Interviewer: A tryptophan sits on a helix in this site, among greasy and charged neighbors. It belongs to an Immunity protein 63 domain-containing protein from Clostridia, and our binder is a nanobody, numbered sequentially along its chain.

The target sequence, possibly a single domain, is: MISFKQNEYNKILNEINKKLSTCGYTIDDLFFHHLHFDIKFTDPFGVYIAIEKQSYIVYYLNIHGVENKETFSTREELIFQIIWDGVVNYTLQTYKNNYRKAALDLLRKIDINYYNRIVSRKSLSL

The starting nanobody is: QVQLQESGGGLVQAGGSLRLSCAASGRSIFNFGMGWFRQAPGKEREFVAAIIGLNGYTNYADSVKGRFTISRDNAKNTVYLQMNSLKPEDTAVYYCAADRYQLGGDDYDYWGQGTQVTVSS

Co-folded model of the target and the binder:
Amino acid sequence: MISFKQNEYNKILNEINKKLSTCGYTIDDLFFHHLHFDIKFTDPFGVYIAIEKQSYIVYYLNIHGVENKETFSTREELIFQIIWDGVVNYTLQTYKNNYRKAALDLLRKIDINYYNRIVSRKSLSL
Amino acid sequence: QVQLQESGGGLVQAGGSLRLSCAASGRSIFNFGMGWFRQAPGKEREFVAAIIGLNGYTNYADSVKGRFTISRDNAKNTVYLQMNSLKPEDTAVYYCAADRYQLGGDDYDYWGQGTQVTVSS
């Protein structure tokens, strides 16, 4: 029997993989194998998705331990943040100084509504 | 909401060093793009340095490369600019800025009030 937490983790993973598969990327591509679920903090460079008391939480680790966390009220907001964090992480490492256009282009391919959300918050006149 | 407060500015002789701090409050800035900008009297604001992404990728204006270092301390919610080998042309008001979506350029969402740096010859 799958617990509530495990069912939620599966939903998160499935939605992310569905969005990324349409453009040929995996979550491992975006995070270089550093994205994990639950609170077994074994990767000192890890980003961990957890569920506590009906809140969605992302833990960010460094070699000194849990560096920070961010809490989301909905699965949809968590997924948006994870995809954007992954896109920025991947394109920064791949394109260095030229990452900005690559990140926006990639996000647009992944989810046009996410792309529009990003550009509408910025005064991007192009 | 994020509030940014710069400190550490002052008067220093050419060749000297200063360390600017940018304390953030309101929320954690660990996953923001953070930048330093400067503006001298009668000139446009110009980019100085940025620290971006989960791995802390850094980028610098050509005029400060090798002399300035941007860094981040997530536990203190603070960004620093270490300025070495200062020149009179580094004289300006220095601003810290935060960009929630890490896009860079002139699109930073939050700005501090600035701290004056004056480099005497």

Designer: That tryptophan is the target's W84, and the binder's CDR3 lies against it. Every structure and effect on binding here is computed rather than measured. Each variant is compared with the best design so far.

Interviewer: In CDR3, G104 grazes the target's Y99 and R100, while D107 lies against its K122 with a backbone hydrogen bond. Say what G104Q with D107G does to the interaction.

Designer: Nothing notable; it is predicted to hold. Q104 stays as peripheral as the glycine, and G107 only brushes the target's R121. The lost K122 contacts seem dispensable here, or are offset. We keep the starting design.

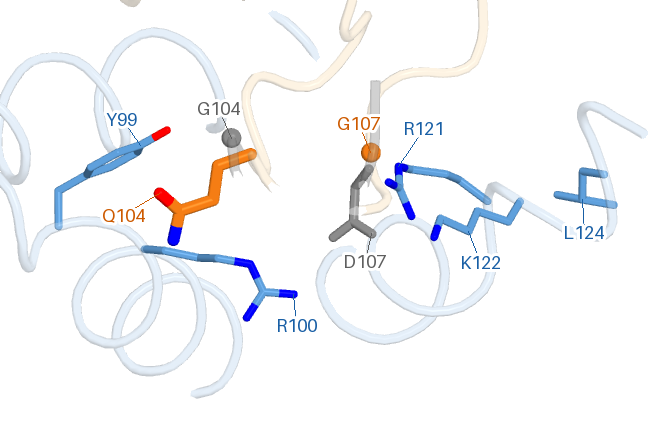
G104Q and D107G near the target's Y99, R100, R121 and K122, with old side chains gray, new ones orange and target residues blue. Dashes in these pictures mark polar contacts in a single prediction; the text follows the consensus of the predictions, so the two can differ.

Interviewer: N31 in CDR1 hydrogen-bonds to the target's E70. The binder's R100, in CDR3, salt-bridges to E70 and hydrogen-bonds to Q81. In which direction do N31R and R100E together push binding?

Designer: Upward, in the prediction. R31 bridges the target's E70 and D85, hydrogen-bonds to Y60 and rests against Q81. E100 pairs with the target's R121. Both charges find partners, though neither mutation can take sole credit. Both carry forward.

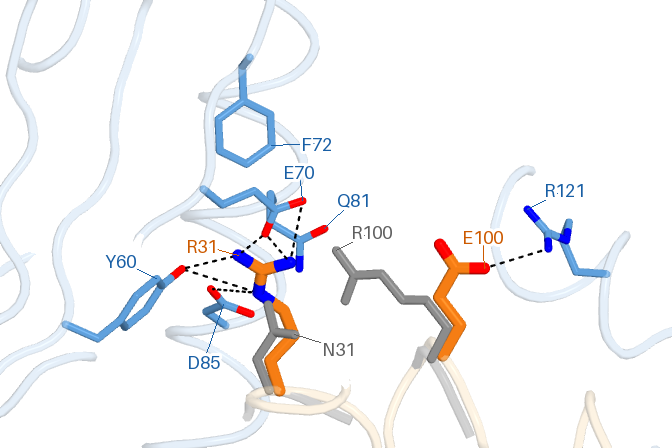
N31R and R100E with the target's Y60, E70, Q81, D85 and R121.

Interviewer: L54 in CDR2 leans on the target's Y60. After L54Y, does the binder bind more or less avidly?

Designer: More avidly, the model suggests. Y54 contacts the target's F31, V47, Y60, D85 and N89, and hydrogen-bonds to N89. The larger ring probably fills space that leucine leaves empty. This becomes the best design so far.

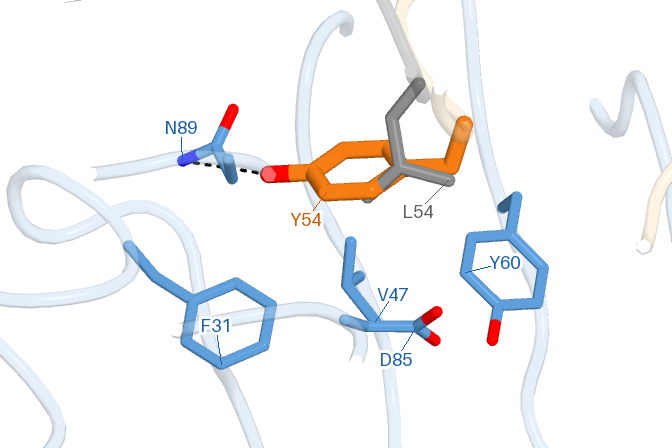
L54Y among the target's F31, V47, Y60, D85 and N89.

Interviewer: In CDR3, Y101 meets the target's I118, R121 and K122, hydrogen-bonding to R121, and D109 salt-bridges to K122. Can I order Y101H with D109S without worrying about losing binding?

Designer: No, binding is predicted to drop. H101 still meets I118 and R121, but S109 only skims R121, and the binder's D99 also loses its bridge to K122. Leaving that lysine without acidic partners may be the cost, though the mutations aren't separated. Neither stays.

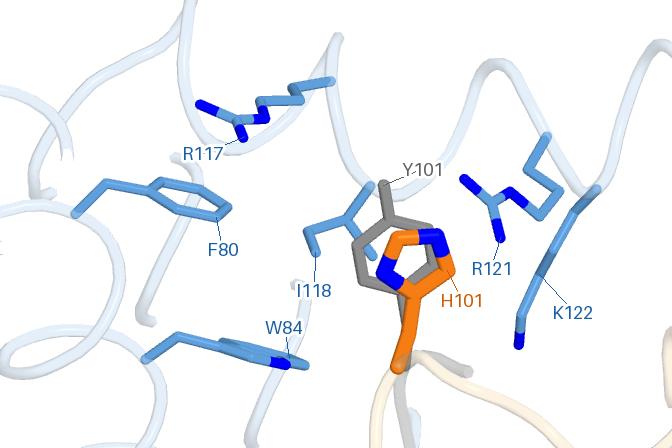
Y101H beside the target's W84, I118, R121 and K122.

Interviewer: Y54 has its pocket around the target's F31 and Y60. D107 now salt-bridges to the target's R100 and has a backbone bond to K122. Is Y54D with D107L a gain-of-affinity change?

Designer: No, predicted affinity falls sharply. D54 makes no lasting contact, and L107 merely rests against K122. A short acid near the target's D85 is a plausible culprit, but the salt bridge from 107 goes too. Both are dropped.

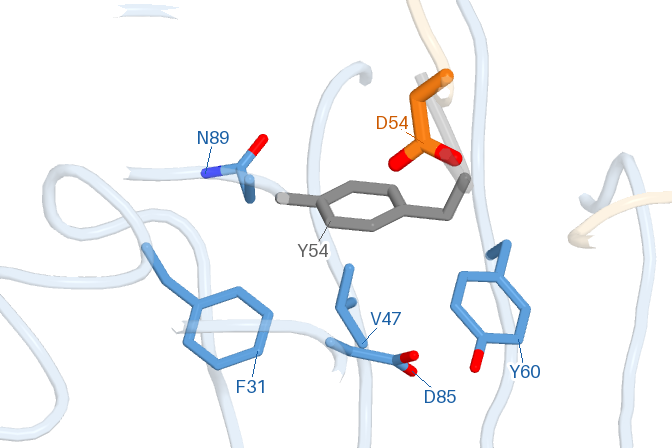
Y54D with the target's F31, V47, Y60, D85 and N89.

Interviewer: Y57 in CDR2 lies against the target's L92, and G105 in CDR3 just reaches its R100. Say what Y57T with G105D does to the interaction.

Designer: It tightens the modelled interaction. T57 nearly lets go of L92, which the binder's L103 now contacts. D105 nestles against the target's Y99 and R100 and hydrogen-bonds to their backbone. An aspartate suits backbone amides near the start of a helix, which may explain the gain, though T57 could contribute. Both join the best design so far.

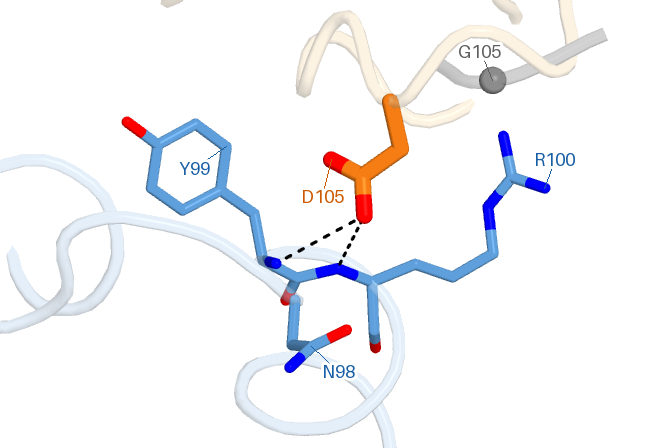
G105D beside the target's N98, Y99 and R100.

Interviewer: G53 in CDR2 makes only slight contact with the target's V88 and L92. In which direction does G53A push binding?

Designer: Steeply downward in the prediction, and the model cannot place the binder reliably, so there are no contacts to trust. Perhaps a methyl group has no room, or the loop needs a backbone shape that favors glycine. G53 stays.

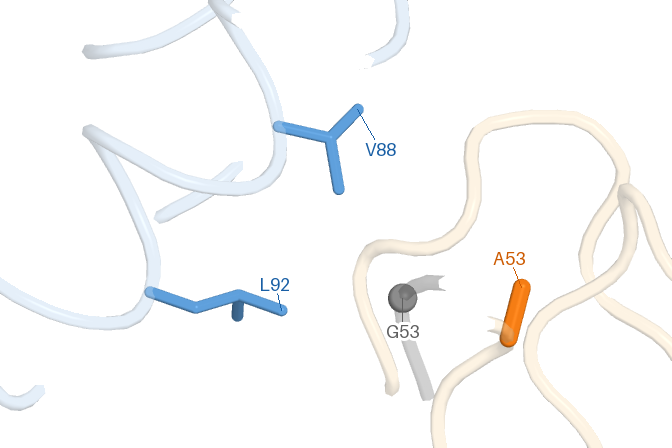
G53A laid onto the earlier design's pose, near the target's V88 and L92.

Interviewer: I52 in CDR2 sits against the target's L92 and Y99, and Q102 in CDR3 hydrogen-bonds to W84. After I52F and Q102Y, is binding more or less avid?

Designer: Much less avid, by the prediction. F52 keeps the same partners, while Y102 trades the W84 bond for contact with the target's V88. The lost bond or crowding by the rings could matter, but the contacts don't fully explain so large a drop. Neither is kept.

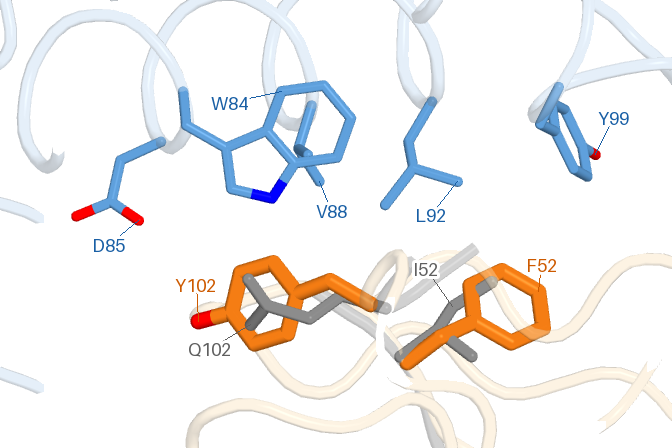
I52F and Q102Y with the target's W84, V88, L92 and Y99.

Interviewer: The binder's R31 bridges the target's E70 and D85, bonds to Y60 and touches Q81. Can I order R31L without losing binding?

Designer: No, expect binding to drop. L31 still lies against Y60, E70 and Q81, but the salt bridges and hydrogen bond are gone. This acidic patch seems to want charge as well as bulk, so arginine remains.

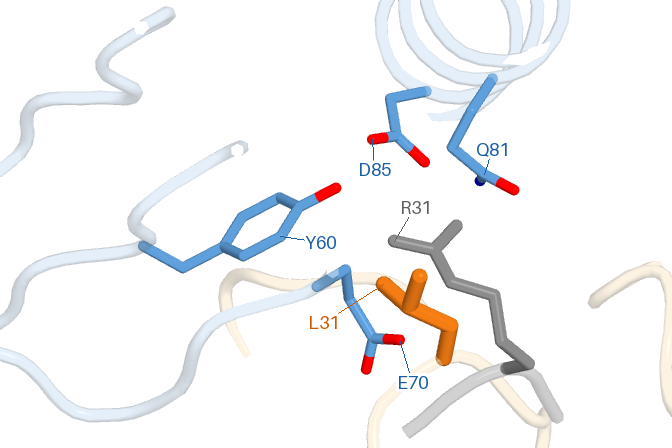
R31L facing the target's Y60, E70, Q81 and D85.

Interviewer: The binder's Y54 contacts the target's F31, V47, Y60, D85 and N89. Is Y54I a gain-of-affinity substitution?

Designer: No, it greatly reduces predicted affinity. I54 only skims the pocket. Being hydrophobic is apparently insufficient; a short, branched side chain lacks the ring's reach and flat face. We keep tyrosine.

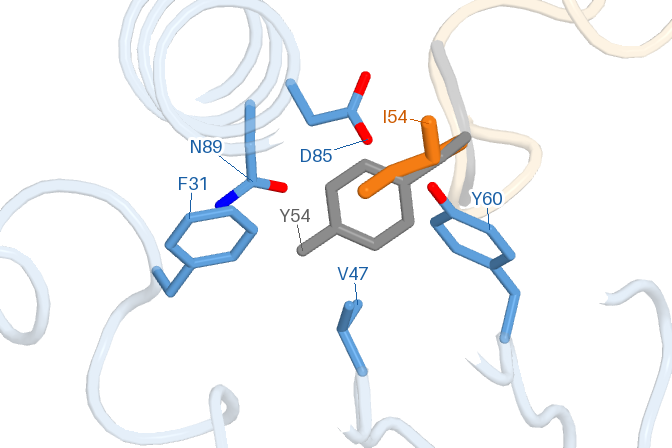
Y54I among the target's F31, V47, Y60, D85 and N89.

Interviewer: The binder's Y101 now lies among the target's W84, R100, L104, I118 and K122. Say what Y101Q does to the interaction.

Designer: Little; the modelled interaction holds. Q101 keeps contact with I118 and K122, and hydrogen-bonds to the target's R100 and the backbone of I118. The binder's L103 picks up W84. These gains may offset the missing ring. The best design so far keeps Y101.

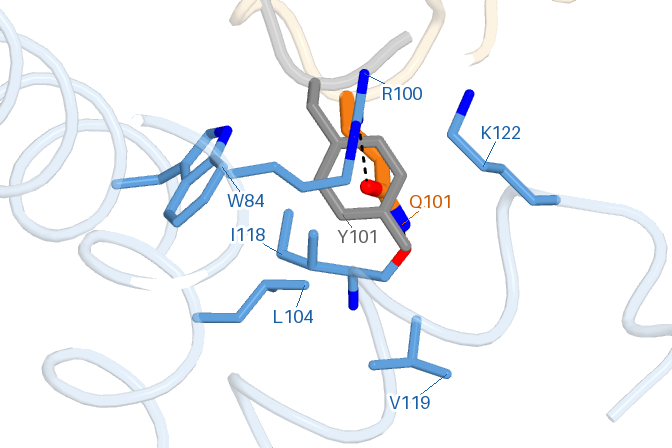
Y101Q with the target's W84, R100, L104, I118 and K122.

Interviewer: The binder's T57 brushes the target's L92, and D99 in CDR3 salt-bridges to the target's R100. In which direction do T57Q and D99I push binding?

Designer: Downward, as computed. Q57 remains at the fringe. I99 touches the target's R100 but cannot pair with its charge, and the binder's D107 loses its bridge there too. Lost charge pairing is a likely reason, though D99I isn't isolated. Both are set aside.

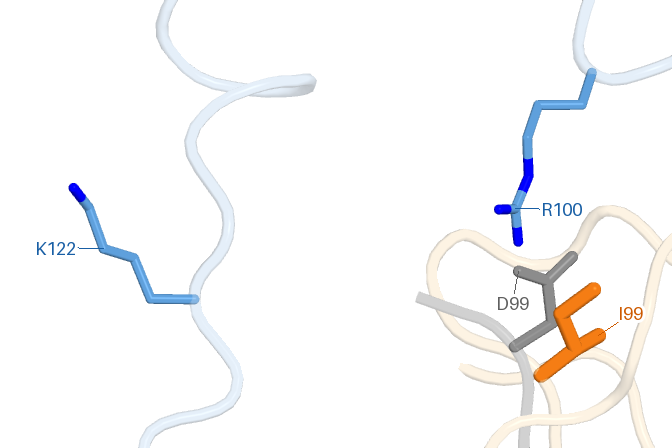
D99I near the target's R100 and K122.

Interviewer: Take the binder's Y54, in its pocket with the target's F31, V47, Y60, D85 and N89. After Y54R, is binding more or less avid?

Designer: Far less avid, the model says. R54 touches Y60 and salt-bridges to D85, but abandons F31, V47 and N89. The binder's R31 also loses its bonds to D85 and Y60, so the arginines may be competing. Tyrosine stays.

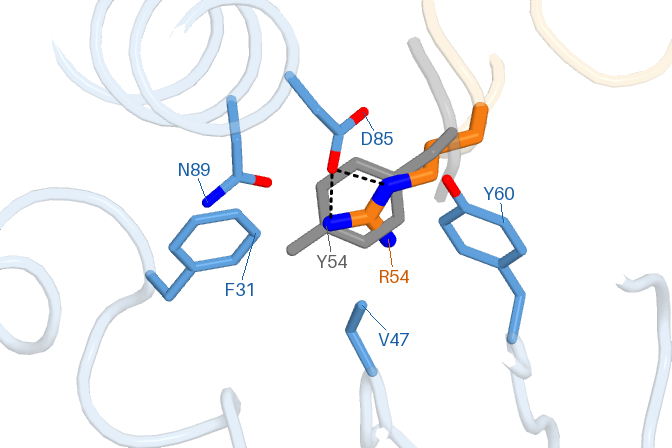
Y54R with the target's F31, V47, Y60, D85 and N89.

Interviewer: The binder's D107 salt-bridges to the target's R100 and has backbone bonds to that arginine and K122. Can I order D107W without worry?

Designer: No, predicted binding drops. W107 spreads over the target's R100, I118, V119 and K122, but the binder shifts and its D99 loses the bridge to R100. Since glycine here was tolerated in an earlier pair, bulk may matter more than the lost charge. D107 remains.

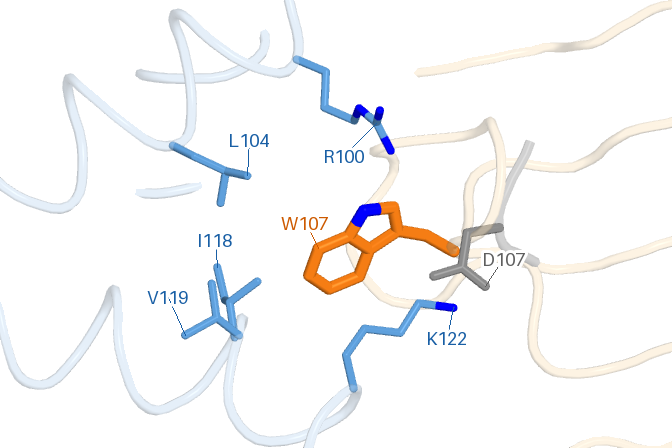
D107W near the target's R100, I118, V119 and K122, with the old binder laid onto the new pose.

Interviewer: The binder's R31 engages the target's Y60, E70, Q81 and D85, and D109 pairs with its K122. Is R31S with D109E a gain-of-affinity change?

Designer: No, computed affinity is much lower. S31 hardly reaches Q81, and E109, despite keeping its charge, only grazes R121 and K122. Both positions lose their salt bridges, so the blame can't be divided. Neither carries forward.

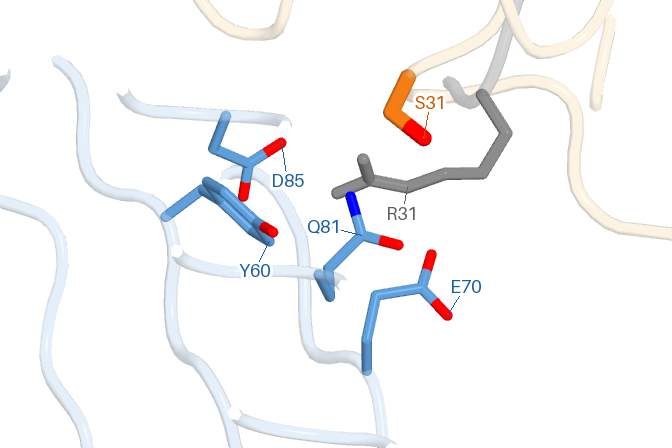
R31S facing the target's Y60, E70, Q81 and D85.

Interviewer: The binder's D109 rests against the target's K122 and salt-bridges to it. Say what D109L alone does to the interaction.

Designer: It loosens the predicted interaction. L109 only brushes the target's R121, K122 and S125, and the binder shifts. As with serine and glutamate, the bridge disappears, suggesting that aspartate's charge and length both suit this spot. D109 stays.

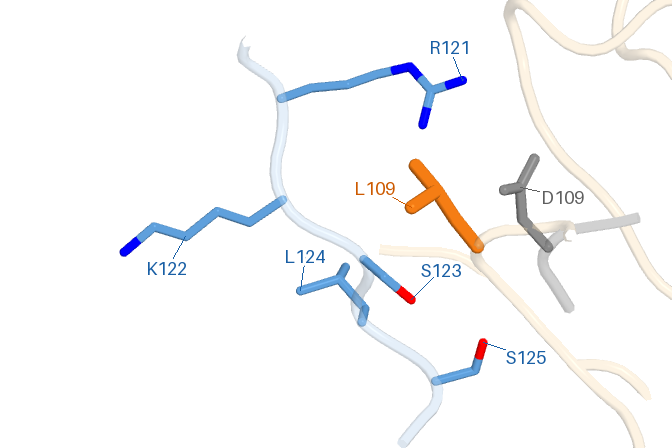
D109L beside the target's R121, K122 and S125.

Interviewer: Which design comes out best overall?

Designer: The one carrying N31R, L54Y, Y57T, R100E and G105D. It is predicted to bind far better than the start, with a confidently modelled interface.

Its sequence is: QVQLQESGGGLVQAGGSLRLSCAASGRSIFRFGMGWFRQAPGKEREFVAAIIGYNGTTNYADSVKGRFTISRDNAKNTVYLQMNSLKPEDTAVYYCAADEYQLGDDDYDYWGQGTQVTVSS

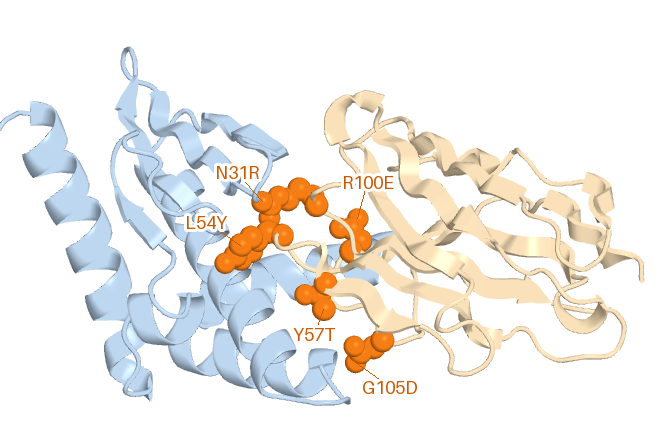
The final complex, with the target pale blue, the binder pale orange and side chains that differ from the start as orange spheres.

Interviewer: What does this target want from a binder?

Designer: The predictions favor tyrosine at binder position 54, filling the pocket by the target's F31, V47 and Y60, with glycine before it at 53. They favor arginine at 31 for the target's acidic E70 and D85. The target's basic R100, R121 and K122 suit an acidic CDR3: aspartates at 99, 105, 107 and 109 and glutamate at 100, though most were changed only in pairs. Between these patches, the binder's I52 and L103 cover the target's L92 and Y99, and Q102 bonds to W84. Position 101 accepts tyrosine or glutamine.

The predictions argue against short or charged replacements at 54, alanine at 53, losing the charge at 31 or 109, tryptophan at 107, and aromatic rings at 52 and 102 together.